Designing an antibody against a Bdellovibrionales HPt domain-containing protein

This site poses a problem of mixed chemistry. Its mostly helical surface sets acidic and basic side chains beside small nonpolar patches, so a binder must cover the patches while finding partners for the charges it buries.

Target: MSLDDLLKQLQKEYLEEIPSRIEGIQSHVDAKNMDALKEDFHKMKGTGKTYGIPEITELGEKMESLFLACPAQGLSRVNEALAILSRIHDSRTQGQAYMIHEDSRFMEIQKAS

Starting antibody Fv: VH: EVQLQQSGAELVKPGASVKLSCTASGFTFTTYFMHWVKQRPEQGLEWIGRIDPALGITKYDPKFQGKATITADTSSNSAYLQLSSLTSEDTAVYYCSRTFSFNKLGYWGQGTLVTVSA VL: DIQMTQSPSSLSASLGGKVTITCKASQDISKGLAWYQHKPGKGPRLLIHYASRLQPGIPSRFSGSGSGRDYSFSISNLEPEDIATYYCLQYRSGVTFGGGTKLEIK

Here is the predicted structure of the unmutated complex.
């Protein structure tokens, strides 16, 4: 197994967990648990780039910044963040990076952060 | 309030094409995926596919590749389902649905009956 | 592709009674399962998601449970408005509906 093959396998395993992470985030939204939501996006920030998905790190960083600055503003943007995460998942399972900076939802999150 | 208003019933001949519409209100259209679902009499519900309206990117169930084309128009807040080369097996009620999150179909239109008859 | 086997295909029950419907997935779906109510002339209505989480506004007489491949849905204290067809849907990998269960009140 080449190094490239190993990295692709680790990324595949990371991607397979994204649906469970989305369910976890939704659970924290339902509970209005702002600290848990901040931690969810902190973990995305810390893991995305490591597994070769820097757009997940970018999303996590901006969403964590919103929750740090104003939890209510963070909560108002979570649905957009989940839509973006779903798009990242679709793109990467097809072997393609997601162009997150062309997503108008991400632009709105950046402006708010 | 979230509303999905679908176009009226269609009576069409075999071999023709039809385009169904679903107009959304009460939410930001580009935030959520739009799905299409088929319901044949006595055969239950079948997922056709979805579109991300922000980017126009689609995903289909393999059974509907080549049969169905999903599009969206952000200026009219509308999603569309086009069905080609119609046969009697295409006679069904077609629903549009907006997600709550990741593929959970939360809000539904009223359905559009398509009848394919010679 | 994940296949969903829903049982029974139809059932008949008395007002005030309880019914249970099951769905079995062809592989582990990790509670990525929803239950829908469908009445003629209307769009389906989401009742339960993540196997057991009740949607806001849905009466507590509706319930769901399960994990792995095996899931169940129950209605207690049956009312006339519960006459409908019920579907499970898995959303762990793609989207797949169960075959449906037509409920009648006798």
């Amino acid at each position: 197994m080449s190094l490239d093959d190993l990295l692709k396998q680790l990324q595949k395993e990371y991607l397979e967990e994204i649906p469970s992470r989305i369910e976890g985030i939704q659970s924290h939204v339902d509970a209005k648990n702002m600290d848990a939501l901040k931690e969810d996006f902190h973990k995305m920030k810390g893991t995305g780039k490591t597994y070769g998905i820097p757009e997940i790190t970018e999303l996590g960083e901006k969403m964590e910044s919103l929750f740090l600055a104003c939890p209510a503003q963070g909560l108002s943007r979570v649905n957009e963040a989940l839509a973006i995460l779903s798009r990242i998942h679709d793109s990467r399972t097809q072997g393609q990076a997601y162009m997150i900076h062309e997503d108008s939802r991400f632009m709105e999150i950046q402006k708010a952060s | 309030e979230v509303q999905l208003q679908q176009s009226g019933a269609e009576l069409v001949k075999p071999g023709a094409s039809v385009k169904l519409s679903c107009t959304a209100s009460g939410f930001t259209f580009t935030t959520y995926f739009m799905h299409w679902v088929k319901q044949r009499p006595e055969q239950g519900l079948e997922w056709i596919g979805r579109i991300d309206p922000a980017l126009g990117i689609t995903k289909y169930d393999p059974k509907f590749q080549g049969k169905a084309t999903i599009t969206a128009d952000t200026s009219s807040n509308s999603a569309y389902l086009q069905l080609s080369s119609l046969t009697s097996e295409d006679t069904a009620v077609y629903y549009c649905s907006r997600t709550f999150s990741f593929n959970k179909l939360g809000y539904w239109g009223q359905g559009t009956l398509v009848t394919v008859s010679a | 592709d994940i296949q969903m086997t829903q049982s029974p295909s139809s059932l008949s029950a008395s007002l005030g009674g309880k019914v249970t419907i099951t769905c079995k997935a062809s592989q582990d779906i990790s509670k990525g399962l929803a239950w829908y109510q469908h009445k003629p002339g209307k769009g389906p209505r989401l009742l339960i998601h993540y196997a057991s989480r009740l949607q806001p506004g849905i009466p507590s007489r509706f319930s769901g449970s399960g994990s792995g491949r095996d899931y169940s849905f129950s209605i207690s204290n049956l009312e006339p408005e519960d006459i409908a067809t019920y579907y499970c849907l898995q959303y762990r990998s793609g989207v797949t509906f169960g075959g449906g269960t037509k409920l009648e009140i006798k």

Binder residues are marked HC (heavy chain) or LC (light chain), and unmarked residues are the target's. Numbering runs sequentially along each chain. All structures and binding changes here are computed, and none is measured. Each candidate is built on the best design so far and compared with it.

Would HC Y32L make the binder hold the target more firmly? HC Tyr32 lies against Asn79 and hydrogen-bonds to it.

Result: No, less firmly, by prediction. The model finds no reliable bound arrangement, so new contacts are unknown. Leucine lacks both the ring and the hydroxyl, and either loss could matter.

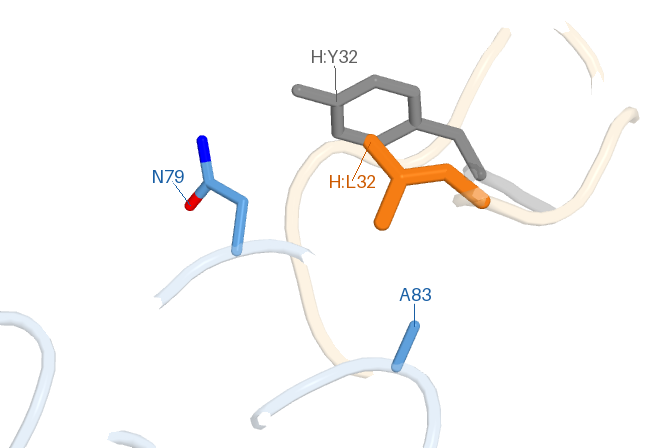
HC Y32L near Asn79 and Ala83, with the old side chain gray, the new one orange and target residues blue. Here and below, any dashes link polar atoms that lie close in one sampled model; the text follows the consensus of the predictions, so the two can differ.

Is the HC L55Q variant a stronger or weaker binder? HC Leu55, in CDR-H2, rests against Tyr98.

Result: Much stronger, the model predicts. Glutamine hydrogen-bonds to Arg87 and Tyr98, so its amide probably satisfies polar groups that leucine could only cover. This mutation is carried forward.

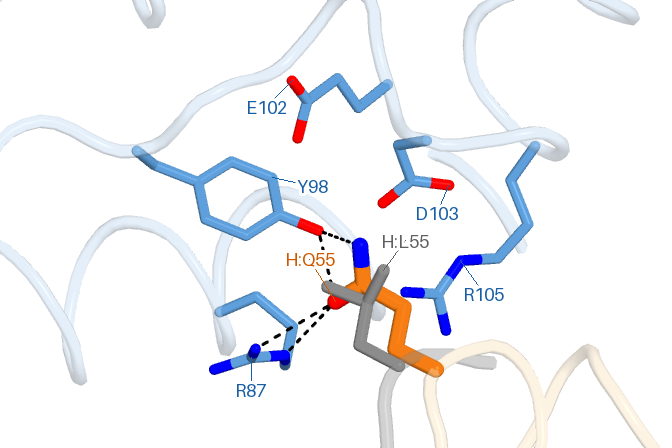
HC L55Q with Arg87, Tyr98, Glu102, Asp103 and Arg105.

Does LC Y50V disrupt association with the target? LC Tyr50, in CDR-L2, packs against Glu23.

Result: Yes, predicted association suffers. Valine only grazes Glu23 and seems too short to replace the ring. A new contact between HC Ser101 and Gln26 does not make up the difference.

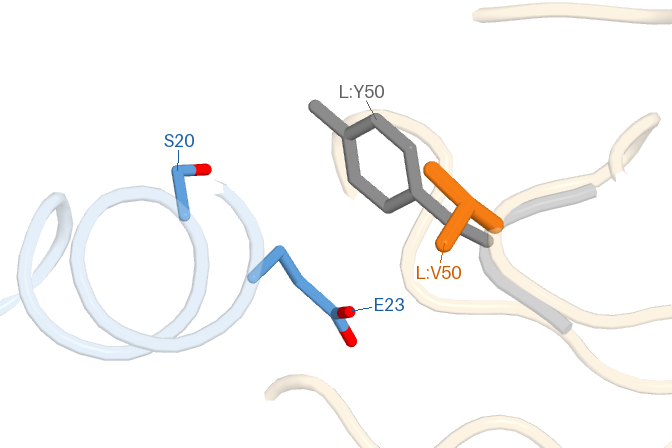
LC Y50V beside Ser20 and Glu23.

After HC D52E/F100L, does the binder bind more or less avidly? HC Asp52 forms salt bridges with Arg87 and Arg105, while HC Phe100 just brushes Gln26.

Result: Far less avidly in the model, which cannot place the binder with confidence. Glutamate keeps the charge, but its extra length may spoil the fit between the arginines. This pair alone cannot assign the blame.

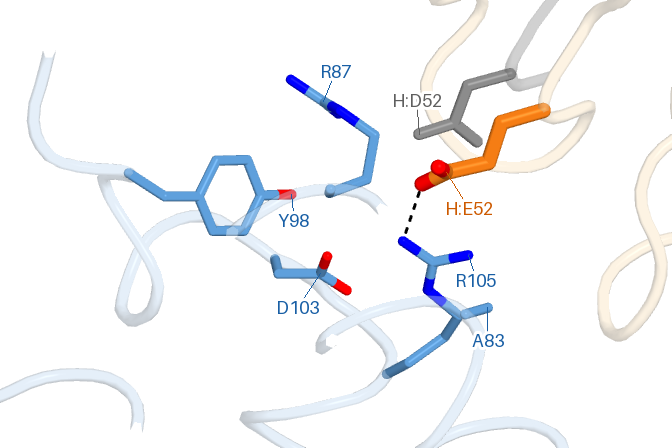
HC D52E with Ala83, Arg87, Tyr98, Asp103 and Arg105.

Should we expect HC Y32R/F33G to boost binding? In CDR-H1, HC Tyr32 engages Asn79 and HC Phe33 covers Ser86 and Arg87.

Result: No, expect a steep decline. No dependable complex emerges. Removing two neighboring rings plausibly strips the loop of much of its packing surface, and glycine may also loosen it.

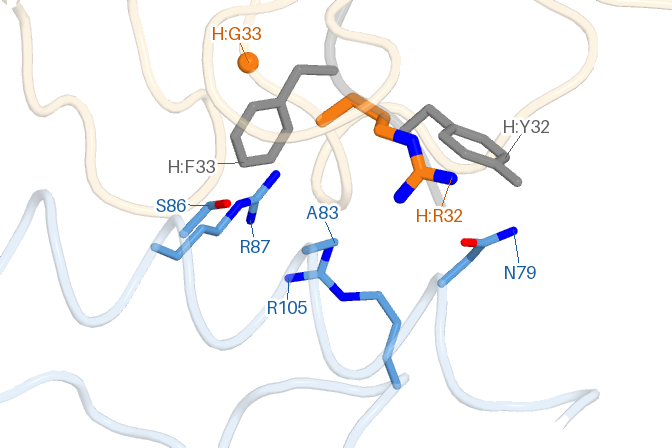
HC Y32R/F33G with Asn79, Ala83, Ser86, Arg87 and Arg105.

Would HC T99E give a firmer hold? HC Thr99, in CDR-H3, makes no lasting contact with the target.

Result: No, the predicted hold is about as firm as before. Glutamate finds no steady partner either, and the mutation is not kept.

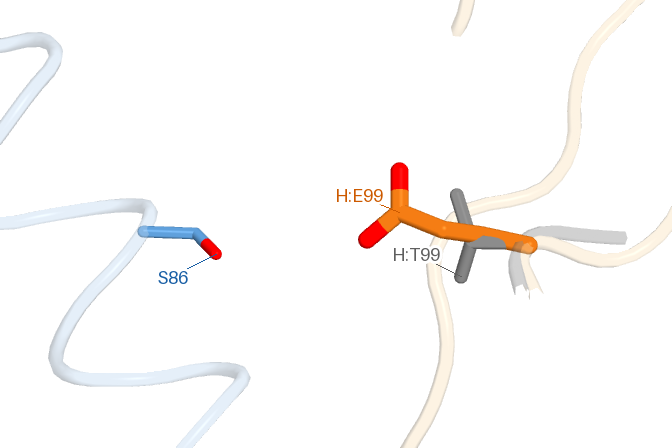
HC T99E near Ser86.

Is HC F100L/LC Q55V a stronger or weaker binder? HC Phe100 skims Gln26, and LC Gln55 has no consistent target contact.

Result: Much stronger, as computed, and both mutations are kept. HC Leu100 still only skims Gln26, and LC Val55 stays off the target, although the HC Thr30 backbone regains a starting hydrogen bond to Arg105. These contacts hardly explain so large a gain, and neither mutation can be credited alone. Leucine's presence here does make HC D52E the likelier culprit in the earlier pairing.

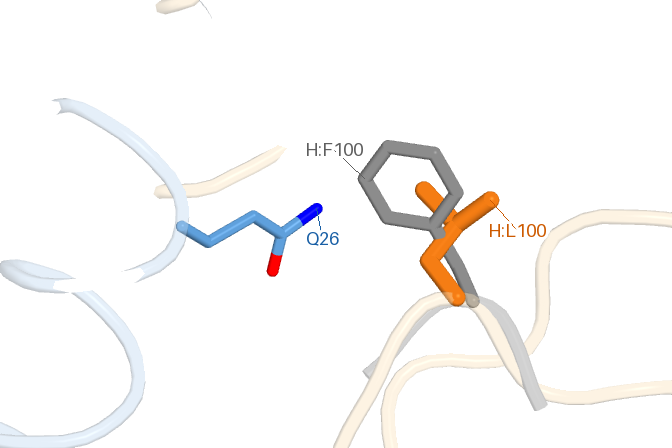
HC F100L beside Gln26.

Does HC F33Q/LC R53I disrupt association? HC Phe33 now spans Ala83, Ser86 and Arg87, while LC Arg53 lightly touches Ser27 and Asp30.

Result: Yes, association is predicted to weaken. HC Gln33 barely reaches Arg87, and LC Ile53 loses steady contact, though LC Tyr91 gains packing on Glu23. Losing the ring's broad face is the likelier cost, but the mutations are not separated.

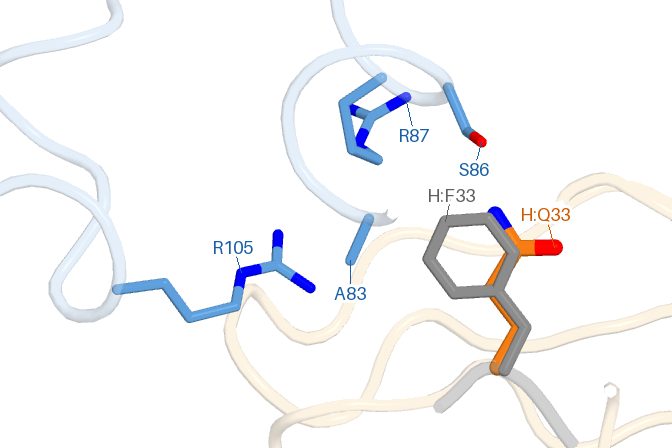
HC F33Q with Ala83, Ser86, Arg87 and Arg105.

After HC T31H/Y32E, is binding more or less avid? HC Thr31 sits against Asn79 and Glu80, next to HC Tyr32 and its bond to Asn79.

Result: Much less avid, according to the model. Histidine hydrogen-bonds to Glu80 and packs on Arg105, but glutamate scarcely meets Asn79. HC Thr30 and HC Ala54 lose Arg105, and HC Phe33 loses Ala83, suggesting that the loop sits less well despite its new bond.

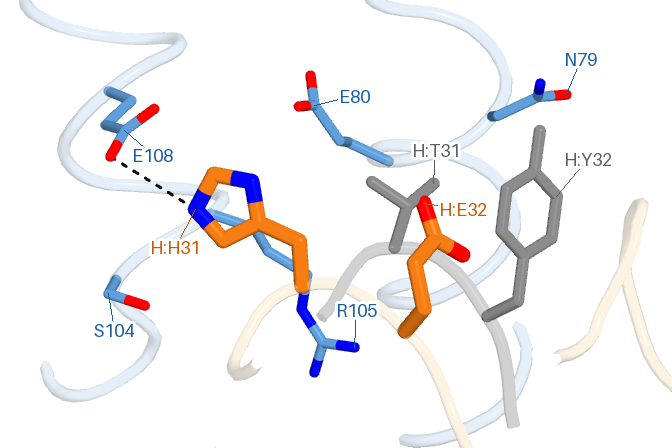
HC T31H/Y32E with Asn79, Glu80, Ser104, Arg105 and Glu108.

Should we expect a boost from HC Q55W/L100Y? HC Gln55 hydrogen-bonds to Arg87 and Tyr98, and HC Leu100 grazes Gln26.

Result: No, expect a large drop. Tryptophan keeps a bond to Tyr98 and leans on Glu102 and Asp103, but gives up the bond to Arg87. Tyrosine packs on Gln26 and bonds to Asp30. Contacts shift across both chains, with HC Phe33 leaving Ala83 and HC Ala54 leaving Arg105, so the added bulk may push the binder out of position.

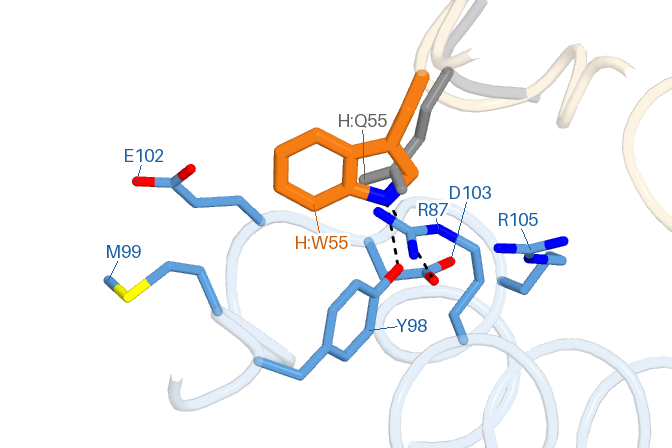
HC Q55W with Arg87, Tyr98, Met99, Glu102, Asp103 and Arg105.

Would HC T99E give a firmer hold now that HC Leu100 and LC Val55 are present? HC Thr99 still has no steady target partner.

Result: No, this time the predicted hold is less firm. Glutamate again engages nothing, while HC Thr30 loses Arg105, HC Phe33 loses Ala83 and HC Gln55 loses its bond to Arg87. The effect appears indirect and dependent on the surrounding residues.

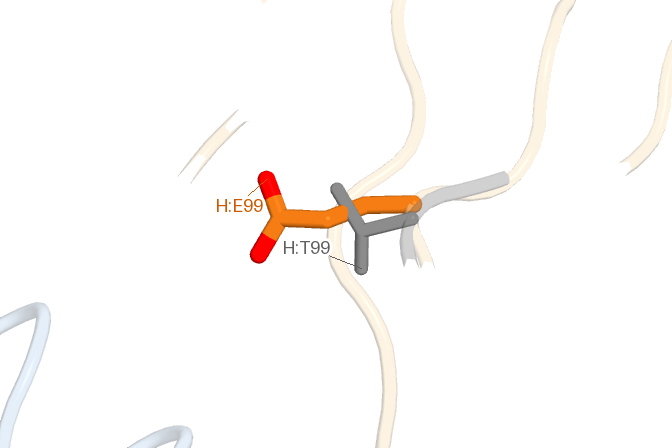
HC T99E, with no target residue close enough to be drawn.

Is HC Y32Q/LC H49K a stronger or weaker binder? HC Tyr32 holds Asn79, and LC His49, in the framework, is barely within reach of Glu23.

Result: Far weaker, by prediction. Glutamine only brushes Asn79, and lysine forms no salt bridge with Glu23. Contacts with Arg105, Ala83 and Ser20 are lost elsewhere. Although the mutations come together, this fits the other replacements of HC Tyr32: a polar group without the ring seems insufficient.

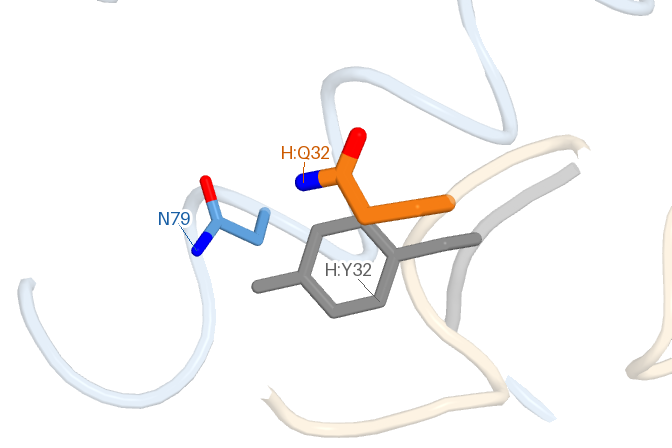
HC Y32Q beside Asn79.

Does HC S101A/LC Y91R disrupt association? HC Ser101 hydrogen-bonds to Gln26, and LC Tyr91 to Glu23.

Result: Yes, severely in the model. Alanine makes only glancing contact with Ile22, Leu82 and Ser86, and arginine finds no steady partner despite being opposite in charge to Glu23. HC Lys104 gains a salt bridge to Asp30, but HC Tyr32 stops packing on Asn79. The two lost hydroxyls may help position the binder.

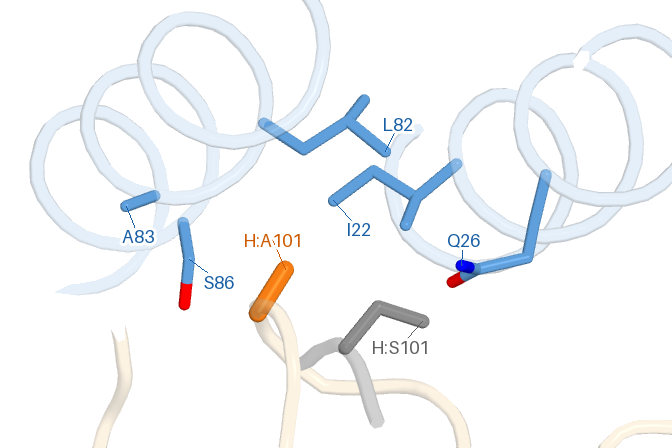
HC S101A with Ile22, Gln26, Leu82, Ala83 and Ser86.

After HC I57D/LC G32I, is binding more or less avid? HC Ile57 lies against Arg87, while LC Gly32, in CDR-L1, has no lasting target contact.

Result: More avid, it seems from the model, and both mutations are kept. Aspartate preserves the packing on Arg87 and adds a salt bridge, while isoleucine reaches Pro19. Charge pairing and nonpolar packing could each contribute. Elsewhere, HC Lys59 meets Asp90, LC Arg92 loses its bond to Ser20, and HC Arg50 comes near the like-charged Arg87.

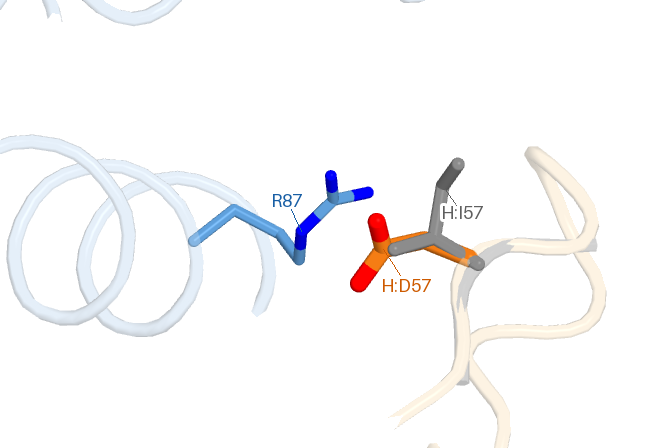
HC I57D beside Arg87.

Should we expect HC T30L to boost binding? HC Thr30 hydrogen-bonds to Arg105 through its backbone.

Result: No, expect essentially no change. Leucine makes the same backbone bond, which probably explains why the side chain matters little. Threonine stays.

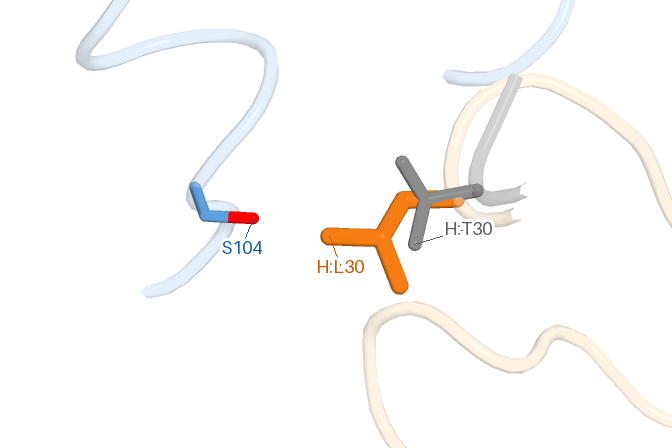
HC T30L near Ser104.

Would HC F33P/LC I32R give a firmer hold? HC Phe33 covers Ala83, Ser86 and Arg87, and LC Ile32 rests on Pro19.

Result: No, the predicted hold is much less firm. Arginine stays on Pro19 and bonds to Ser20, but proline has no steady target contact. The salt bridge from HC Arg50 to Asp90 and the packing of HC Asp57 on Arg87 also go. Losing the ring probably outweighs the new polar contacts, though it is not tested alone.

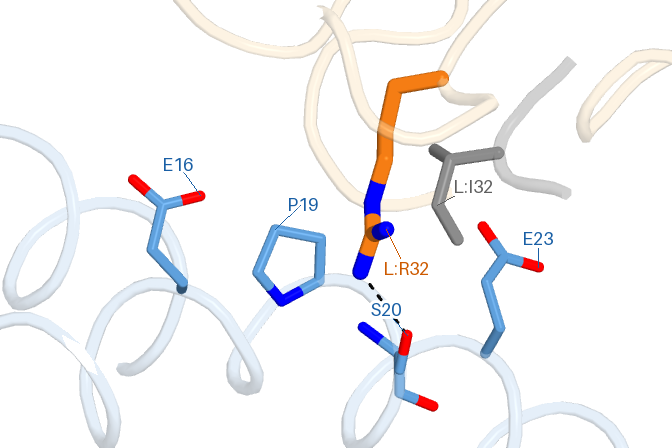
LC I32R with Glu16, Pro19, Ser20 and Glu23.

The best design overall carries HC L55Q/I57D/F100L and LC G32I/Q55V. It is predicted to bind far better than the starting antibody, with a confidently modelled interface.

Final design: VH: EVQLQQSGAELVKPGASVKLSCTASGFTFTTYFMHWVKQRPEQGLEWIGRIDPAQGDTKYDPKFQGKATITADTSSNSAYLQLSSLTSEDTAVYYCSRTLSFNKLGYWGQGTLVTVSA VL: DIQMTQSPSSLSASLGGKVTITCKASQDISKILAWYQHKPGKGPRLLIHYASRLVPGIPSRFSGSGSGRDYSFSISNLEPEDIATYYCLQYRSGVTFGGGTKLEIK

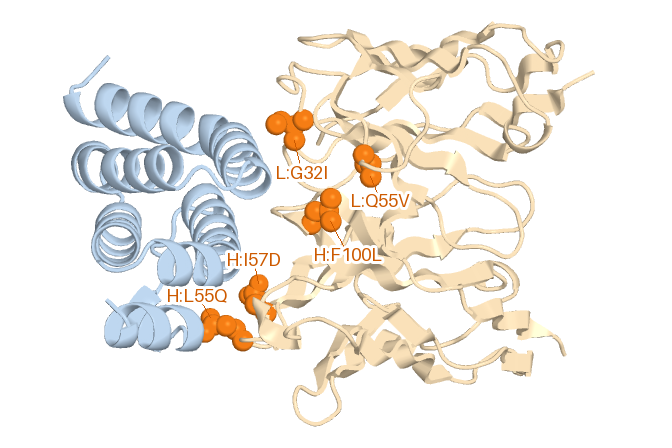
The final complex, with the target pale blue, the binder pale orange and side chains that differ from the start as orange spheres.

For this target, the predictions favor aromatic rings against the helices: HC Tyr32 on Asn79, HC Phe33 across Ala83, Ser86 and Arg87, and LC Tyr50 and LC Tyr91 at Glu23. Around Arg87 they favor compact polar partners, namely HC Asp52, which also pairs with Arg105, HC Asp57, and HC Gln55, which also bonds to Tyr98. Nonpolar side chains appear to suit Pro19, covered by LC Ile32 and HC Phe102. That phenylalanine and the salt bridges from HC Arg50 to Asp90 and HC Lys104 to Glu23 feature in the final model, but none of these three residues is varied.

The predictions also favor keeping HC Leu100 and LC Val55 together, while HC position 30 tolerates leucine. They argue against replacing the interface rings, lengthening HC Asp52, putting bulky aromatics at both HC positions 55 and 100, or adding a charge that finds no partner.